# Designing a Minibinder for a Bacteroidota Thioredoxin Domain

Our target is a thioredoxin domain-containing protein from Bacteroidota, possibly one domain of a longer chain. The site we are looking at combines loops and helices, with hydrophobic side chains, acidic groups and exposed backbone.

Here is the target: MVCLVQAQSVRKVKITELETVIKQSQRPLVINFWATYCKPCLEEMPGLVKAAEQYSKDSVQLILVSLDLEEDYPDKVNSFVKRFKVKGMLYWLDEYDADYFCPRVDSSWSGAIPASLFVNNKTGYRSFQERALTASQVQLQIATMLAPARSQQ

And here is our starting binder, 68 residues long: MTLEEMLERVKDPQDQMVLMAIKAYKNVKEKKELDAEDISEYAKEARKKGFQIPPFTKAAAEKLLKKL

Predicted structure:
Amino acid sequence: MVCLVQAQSVRKVKITELETVIKQSQRPLVINFWATYCKPCLEEMPGLVKAAEQYSKDSVQLILVSLDLEEDYPDKVNSFVKRFKVKGMLYWLDEYDADYFCPRVDSSWSGAIPASLFVNNKTGYRSFQERALTASQVQLQIATMLAPARSQQ
Amino acid sequence: MTLEEMLERVKDPQDQMVLMAIKAYKNVKEKKELDAEDISEYAKEARKKGFQIPPFTKAAAEKLLKKL
């Protein structure tokens, strides 16, 4: 059981593939954009991970997307992700042009991190948060994202 | 507005980090005025060169210039 944790290496992804993952997901998503050099990203991560995992029974999928420079992938990014002890999907975004990829995530995104996207395609829920979130703020976002899904029959 | 004028006025820490990386990377002439496209392009180049700054869009640069 424990040995499978190390099979979770960070995968390289282009923005077009990430767009497809987001657009076609049948699960409510919590997508967090972070980098190893981003202190507020690292400070928010434990609470964000814990909050998202509390909702795994509701099919919530956590996706972490590293914006680290190519020279820090895969080694440095992988070593940091190990500390998060995450059961989610782990990506490194292989894009350099912010004007190309940021609007494909959210048209309001300046590129600043940390940033989180909450999406539920079944209800049309979408919330983009260009800021650090406390565990309580993450829980509120997820609960709100799930509320229409729980009321829809 | 020149890069030095921007650095004297900027308040947002991430905007400051981006402008400092541009200064360190690009060696911009003191009197050259930069528009939003210049800033976003230089930020992209600084990242490719290894400066650890977040992505910075042209829209973010436009917003930065309006705040200054």

Every structure and outcome you will meet is computed rather than measured.

At the start, the binder's third helix lies against target Leu69, Tyr96 and Asp97. The following loop runs past target Tyr37, Phe101 and Ser110, and the fourth helix begins beside target Asp99. From the second helix, binder Gln14 reaches target Ala112 and Ile113. We compare each variant with the baseline, the best design so far. Mutations are always in the binder.

## 1. Positions 51 and 59

With phenylalanine 51 to tryptophan and alanine 59 to lysine, predicted binding grows stronger. In the fourth helix, Ala59 has no stable contact, whereas the longer lysine hydrogen-bonds to the backbone of target Ser107. Either ring at loop position 51 only grazes target Leu69. Elsewhere, binder Gln52 gains packing on Leu69, and binder Gln14 loses it on target Ala112. The lysine's bond may explain the gain, though we cannot separate the mutations. Both enter the baseline.

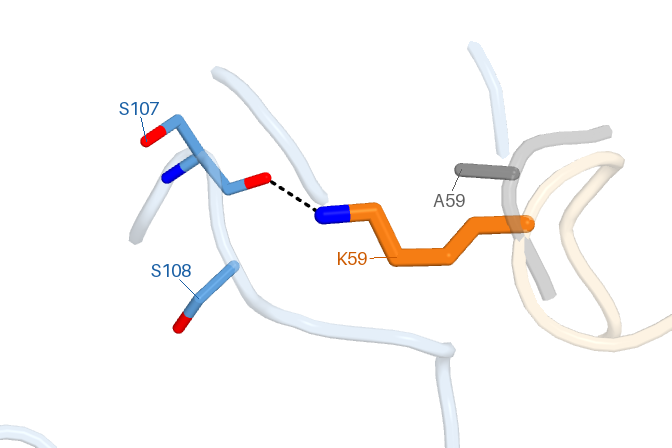
Alanine 59 to lysine, with the old side chain gray, the new one orange, and target Ser107 and Ser108 blue. In every panel, a dashed line is a polar contact in that particular model; a bond that most other predictions lack is treated as absent in the text.

## 2. Positions 47 and 60

For arginine 47 to glutamate with alanine 60 to lysine, predicted affinity is severely compromised. In the baseline, Arg47 rests on target Leu69 and Ala60 on target Ser110; the variant has no reliable pose. Glutamate may be unwelcome on this acidic surface, or lysine too large beside Ser110.

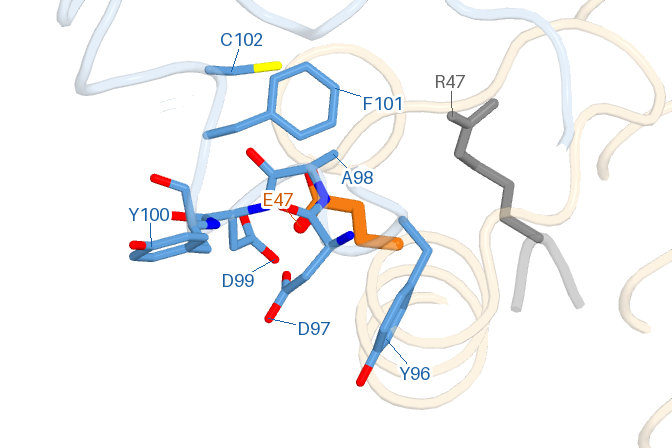
Arginine 47 to glutamate, overlaid on the baseline pose, with target Tyr96 through Cys102.

## 3. Positions 52 and 57

Glutamine 52 to arginine, together with threonine 57 to alanine, greatly weakens modelled binding. No convincing pose emerges. Baseline Gln52 touches target Tyr37 and Leu69 and hydrogen-bonds to Asp72. Thr57 nestles among target Ala98, Asp99, Cys102 and Ser110, bonding to the Ser110 backbone through both its own backbone and its hydroxyl. Alanine lacks that hydroxyl, which makes it my main suspect.

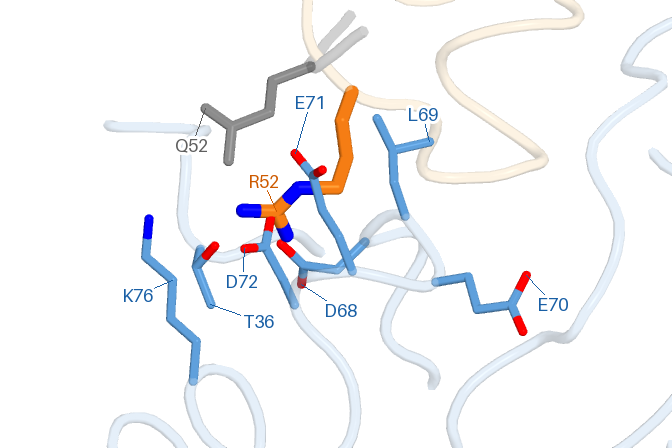
Glutamine 52 to arginine, overlaid on the baseline pose, near target Leu69, Glu71, Asp72 and Lys76.

## 4. Positions 14 and 57

When we change glutamine 14 to valine and threonine 57 to leucine, the predicted interaction is much weaker. The model cannot place this binder with confidence. Both original side chains hydrogen-bond to target backbone, Gln14 at Ile113 and Thr57 at Ser110. Hydrocarbon side chains cannot do that, so either loss could matter.

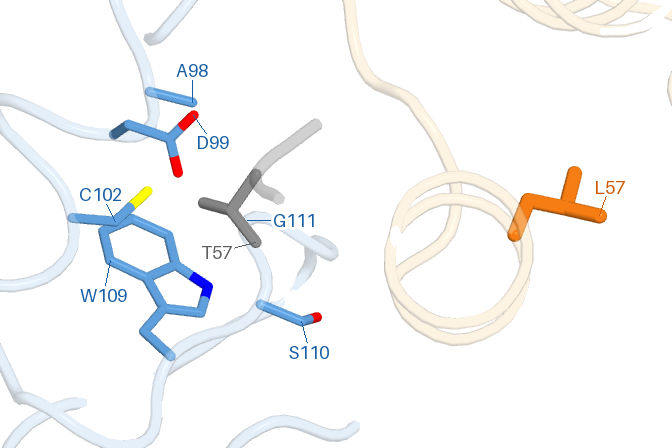
Threonine 57 to leucine, overlaid on the baseline pose, among target Ala98, Asp99, Cys102 and Ser110.

## 5. Positions 40 and 51

Following serine 40 to isoleucine and tryptophan 51 to serine, we expect the target to be bound far worse than by the baseline. The pose becomes uncertain. Yet Ser40, in the third helix, only brushes target Asp99, and Trp51 only brushes target Leu69. Such light contacts explain little; perhaps the ring supports the binder's own loop.

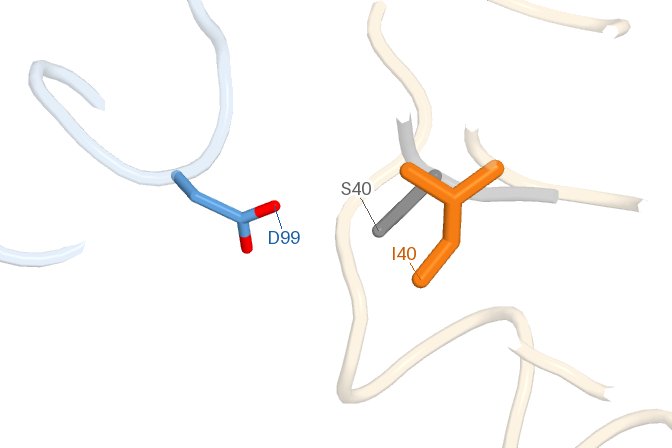
Serine 40 to isoleucine, beside target Asp99.

## 6. Positions 28 and 52

For the variant with valine 28 to glycine and glutamine 52 to lysine, predicted binding strength grows. Loop position 28 makes no lasting target contact either way. Lys52 keeps glutamine's packing on target Tyr37, trades Leu69 for Glu71, and forms salt bridges with Glu71 and Asp72. Those plausibly outweigh the like charge of nearby target Lys76, although the glycine could contribute indirectly. We carry both forward.

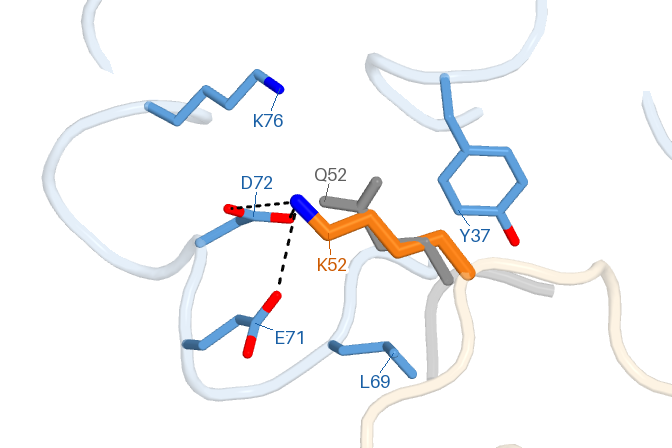
Glutamine 52 to lysine, with target Tyr37, Leu69, Glu71, Asp72 and Lys76.

## 7. Positions 56 and 59

With phenylalanine 56 to isoleucine and lysine 59 to arginine, predicted affinity is badly compromised. Isoleucine skims target Ala98 and Ser110 just as phenylalanine does, and arginine keeps the bond to the target's Ser107 backbone. The contacts do not explain this drop. Phe56 may help shape the binder's loop.

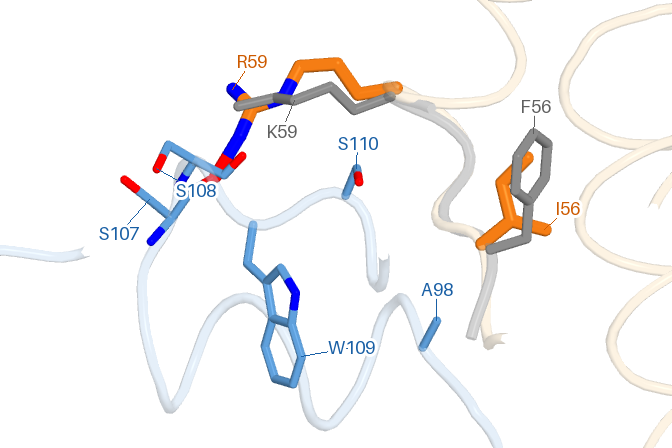
Phenylalanine 56 to isoleucine and lysine 59 to arginine, with target Ala98 and Ser107 through Ser110.

## 8. Positions 55 and 57

Proline 55 to arginine, paired with threonine 57 to lysine, sharply weakens predicted binding. The binder adopts a different pose. Pro55 lies against target Leu67, Phe101 and Gly111, whereas arginine forms a salt bridge with target Asp99. Lys57 keeps none of threonine's contacts. A new charge pair apparently cannot replace that close fit.

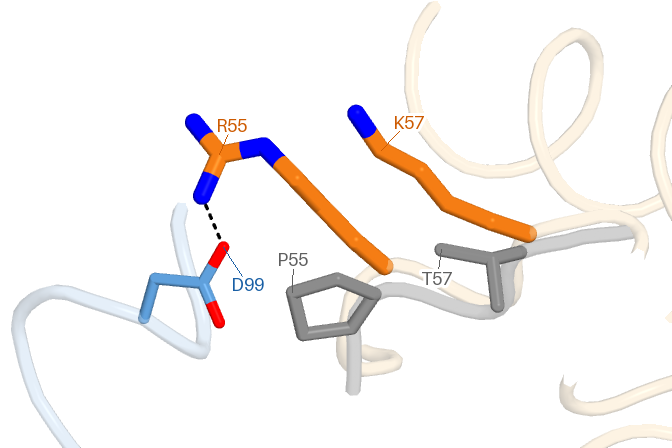
Proline 55 to arginine and threonine 57 to lysine near target Asp99, with the old binder overlaid on the new pose.

## 9. Positions 53 and 59

In the variant with isoleucine 53 to valine and lysine 59 to glutamate, the modelled interaction is greatly weakened. Valine loses the backbone hydrogen bond that Ile53 makes to target Tyr37, and glutamate, unable to donate a hydrogen bond, lets go of target Ser107. Binder Lys52 also loses its Tyr37 packing and Asp72 salt bridge. Fresh packing by binder Arg47, Lys52 and Pro54 does not appear to compensate.

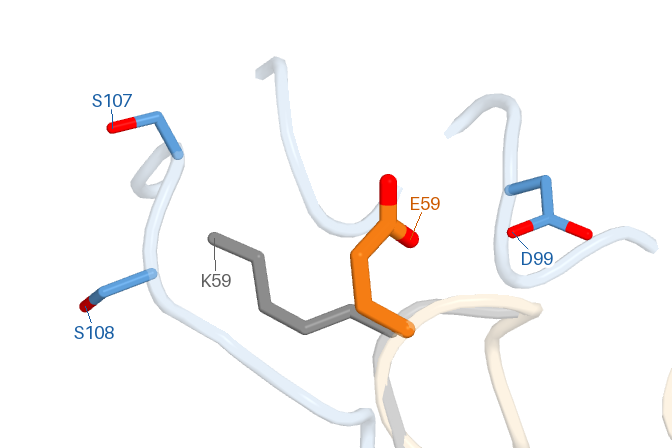
Lysine 59 to glutamate, with target Asp99, Ser107 and Ser108.

## 10. Positions 39 and 60

After isoleucine 39 to leucine and alanine 60 to glycine, the target is predicted to be bound better than by the baseline. Position 39, in the third helix, has no steady target contact either way, and glycine touches target Ser110 less than alanine does. But hydrogen bonds appear elsewhere: binder Ser40 to target Asp99, and binder Thr57 and Lys63 to the backbone of target Trp109 and Ser108, respectively. Removing a methyl group may let the fourth helix settle closer, though neither mutation is tested alone. Both join the baseline.

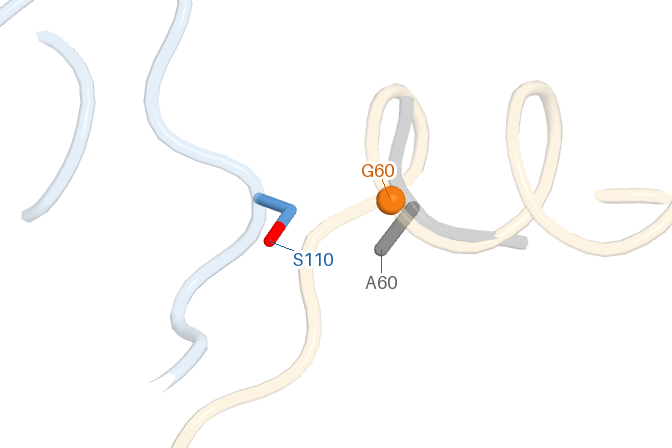
Alanine 60 to glycine, beside target Ser110.

## 11. Positions 47 and 52

For arginine 47 to lysine with lysine 52 to alanine, predicted binding strength stays about the same. Ala52 gives up the salt bridges to target Glu71 and Asp72 but packs on Tyr37 and Leu69. Lys47 keeps its Leu69 contact and adds a hydrogen bond to the target's Leu67 backbone. With smaller shifts elsewhere, gains and losses may cancel, so those salt bridges look dispensable here. We keep the existing baseline.

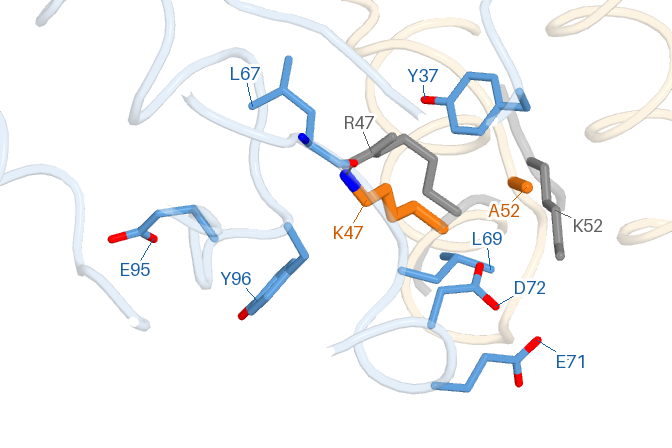
Arginine 47 to lysine and lysine 52 to alanine, with target Tyr37, Leu67, Leu69, Glu71 and Asp72.

## 12. Positions 55 and 58

With proline 55 to isoleucine and lysine 58 to alanine, computed affinity falls steeply. We get no trustworthy pose. Baseline Pro55 fits against target Leu67, Ala98, Phe101 and Gly111, while Lys58 bonds to target Asp99 through its backbone. Alanine could in principle keep that bond, so I suspect the loss of proline's compact, rigid ring.

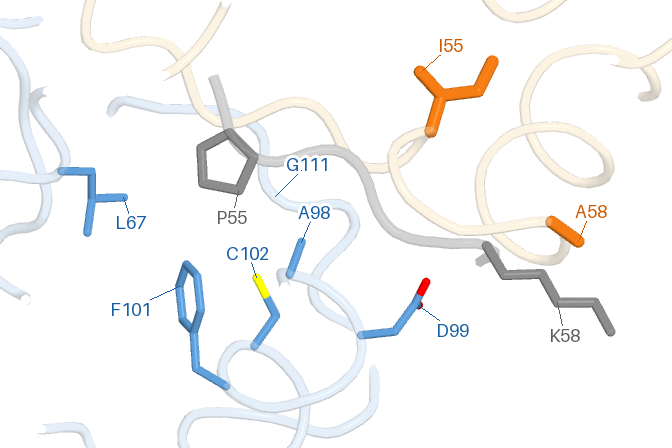
Proline 55 to isoleucine and lysine 58 to alanine, overlaid on the baseline pose, with target Leu67, Asp99 and Phe101.

## 13. Positions 14 and 58

Glutamine 14 to leucine, along with lysine 58 to arginine, weakens predicted binding. Arg58 preserves the backbone bond to target Asp99. Leu14, however, loses glutamine's packing on target Ala112 and its bond to the Ile113 backbone, leaving only a glancing touch. The missing amide is the likelier cause.

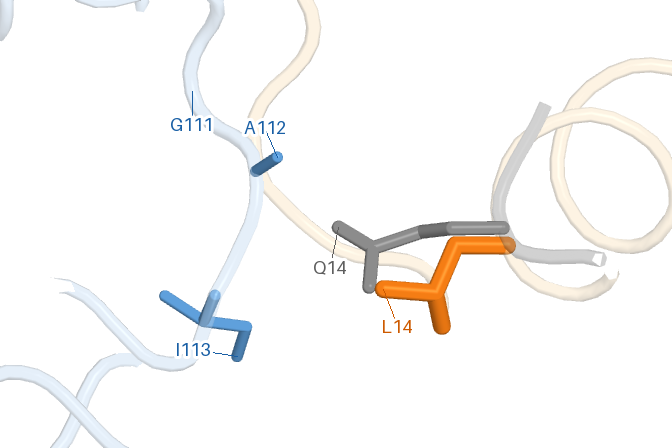
Glutamine 14 to leucine, with target Gly111, Ala112 and Ile113.

## 14. Positions 56 and 58

In the variant with phenylalanine 56 to tyrosine and lysine 58 to leucine, the expected interaction is far weaker. No dependable pose is found. Phe56 hardly meets the target, and Lys58 bonds to target Asp99 through backbone, so the contacts offer little explanation. The added hydroxyl may disturb the loop, or the positive charge may be missed near Asp99.

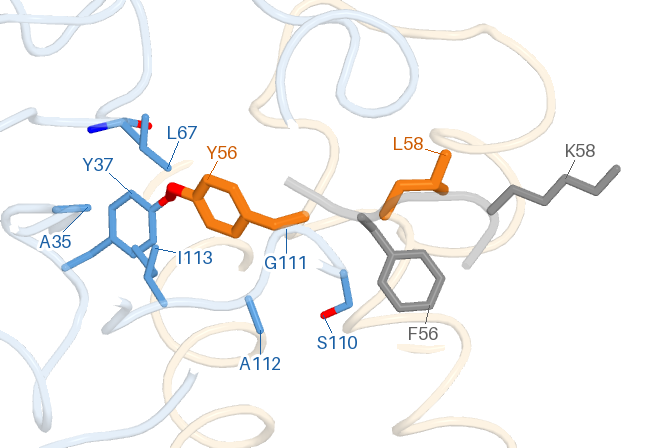
Phenylalanine 56 to tyrosine and lysine 58 to leucine, with target Tyr37, Leu67 and Ser110 through Ile113.

## 15. Positions 54 and 56

Following proline 54 to tryptophan and phenylalanine 56 to methionine, the target should, by prediction, be bound much less well. Tryptophan keeps proline's contact with target Ile113 and adds Tyr37 and Cys38, while Met56 remains peripheral. Binder Ser40 loses its bond to target Asp99. Notice that touching more residues is no guarantee; losing proline's rigidity or phenylalanine's support may cost more.

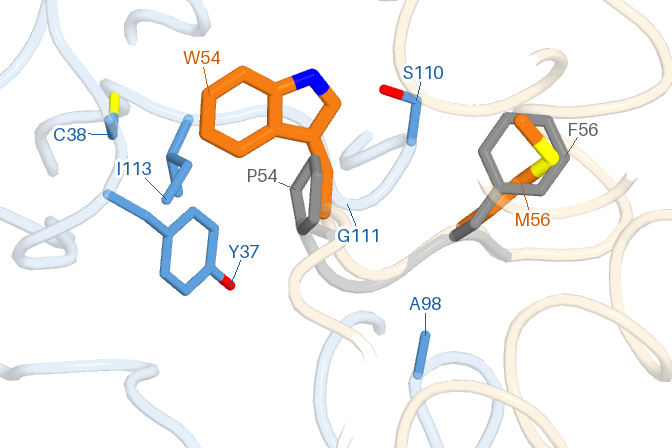
Proline 54 to tryptophan and phenylalanine 56 to methionine, with target Tyr37, Cys38, Ala98, Ser110 and Ile113.

## 16. Positions 52 and 60

For lysine 52 to tyrosine with glycine 60 to histidine, modelled binding strength shrinks dramatically. Tyr52 exchanges the salt bridges for packing on target Tyr37 and Leu69, and His60 packs against and hydrogen-bonds to target Ser110. Meanwhile, binder Ser40 and Ile53 lose their bonds to target Asp99 and Tyr37. Since the variant with Ala52 holds up without those salt bridges, added bulk at either position seems the better explanation.

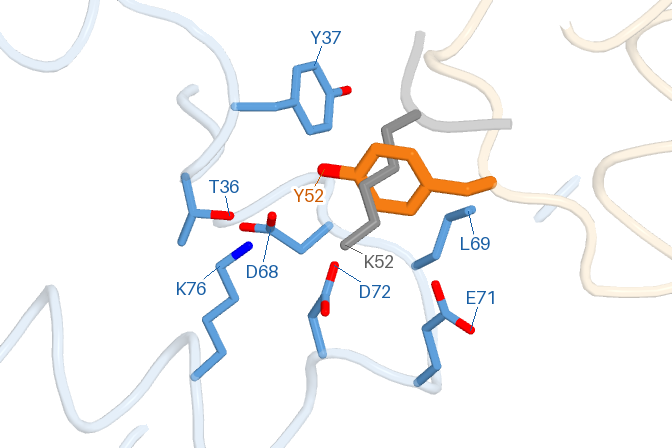
Lysine 52 to tyrosine, with target Tyr37, Leu69, Glu71, Asp72 and Lys76.

## 17. Positions 54 and 59

With proline 54 to glutamate and lysine 59 to methionine, predicted affinity is compromised. Position 54 shifts from target Ile113 to Ala112. Lys59, which in this baseline packs on target Ser108, gives way to a methionine that merely skims that loop. Binder Gln14 and Pro55 also lose some packing, suggesting a looser fit overall.

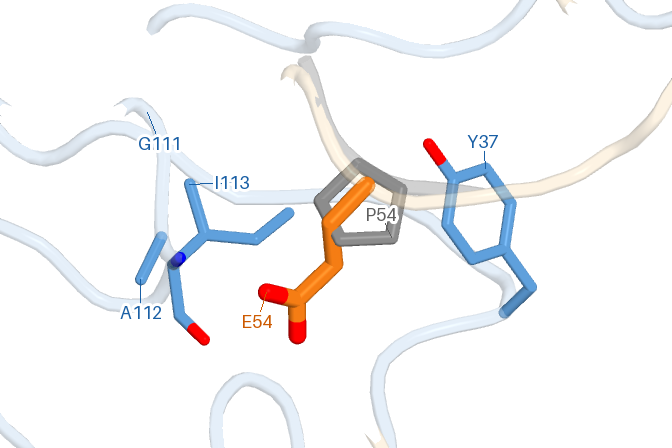
Proline 54 to glutamate, with target Tyr37, Gly111, Ala112 and Ile113.

## What this target wants

Our best design is variant 10, carrying Gly28, Leu39, Trp51, Lys52, Lys59 and Gly60. It is predicted to bind far better than the start, with a confidently modelled interface.

Here is its sequence: MTLEEMLERVKDPQDQMVLMAIKAYKNGKEKKELDAEDLSEYAKEARKKGWKIPPFTKKGAEKLLKKL

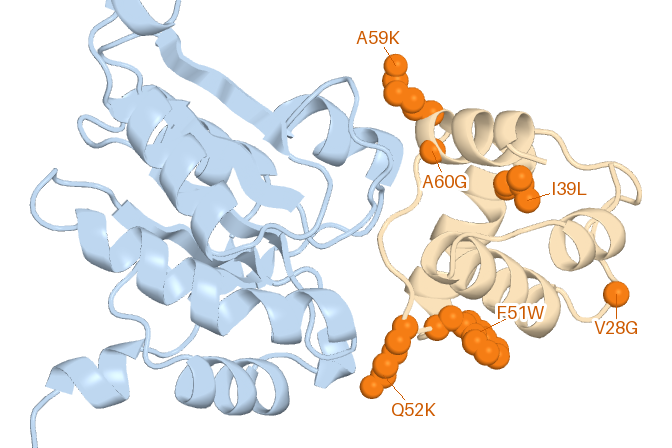
The final complex, with the target pale blue, the binder pale orange, and side chains that differ from the start as orange spheres.

Every variant changes two residues, so preferences at single positions remain inferences. The predictions favor an intact central binder loop: rigid prolines at 54 and 55, the latter against target Leu67 and Phe101, Phe56 despite its slight contact, and the small, hydroxyl-bearing Thr57 bonded to the target backbone at Trp109 and Ser110.

Around that core, they favor polar side chains that reach target backbone, such as binder Gln14 at Ile113 and Lys63 at Ser108, plus lysine at 59 and a tiny residue at 60. Binder Ser40 and the backbones of Ile53 and Lys58 add hydrogen bonds to target Asp99 and Tyr37. Positive side chains suit the acidic patches, with binder Lys44 at target Asp97 and Lys52 at Glu71 and Asp72, although alanine at 52 does about as well alongside Lys47. Binder Arg47 and Lys48 cover target Leu69 and Tyr96.

Finally, the predictions argue against glutamate at binder positions 47, 54 or 59, bulk at 60, hydrophobic replacements for Gln14, and rebuilding positions 54 through 57, even when a new side chain offers extra contacts.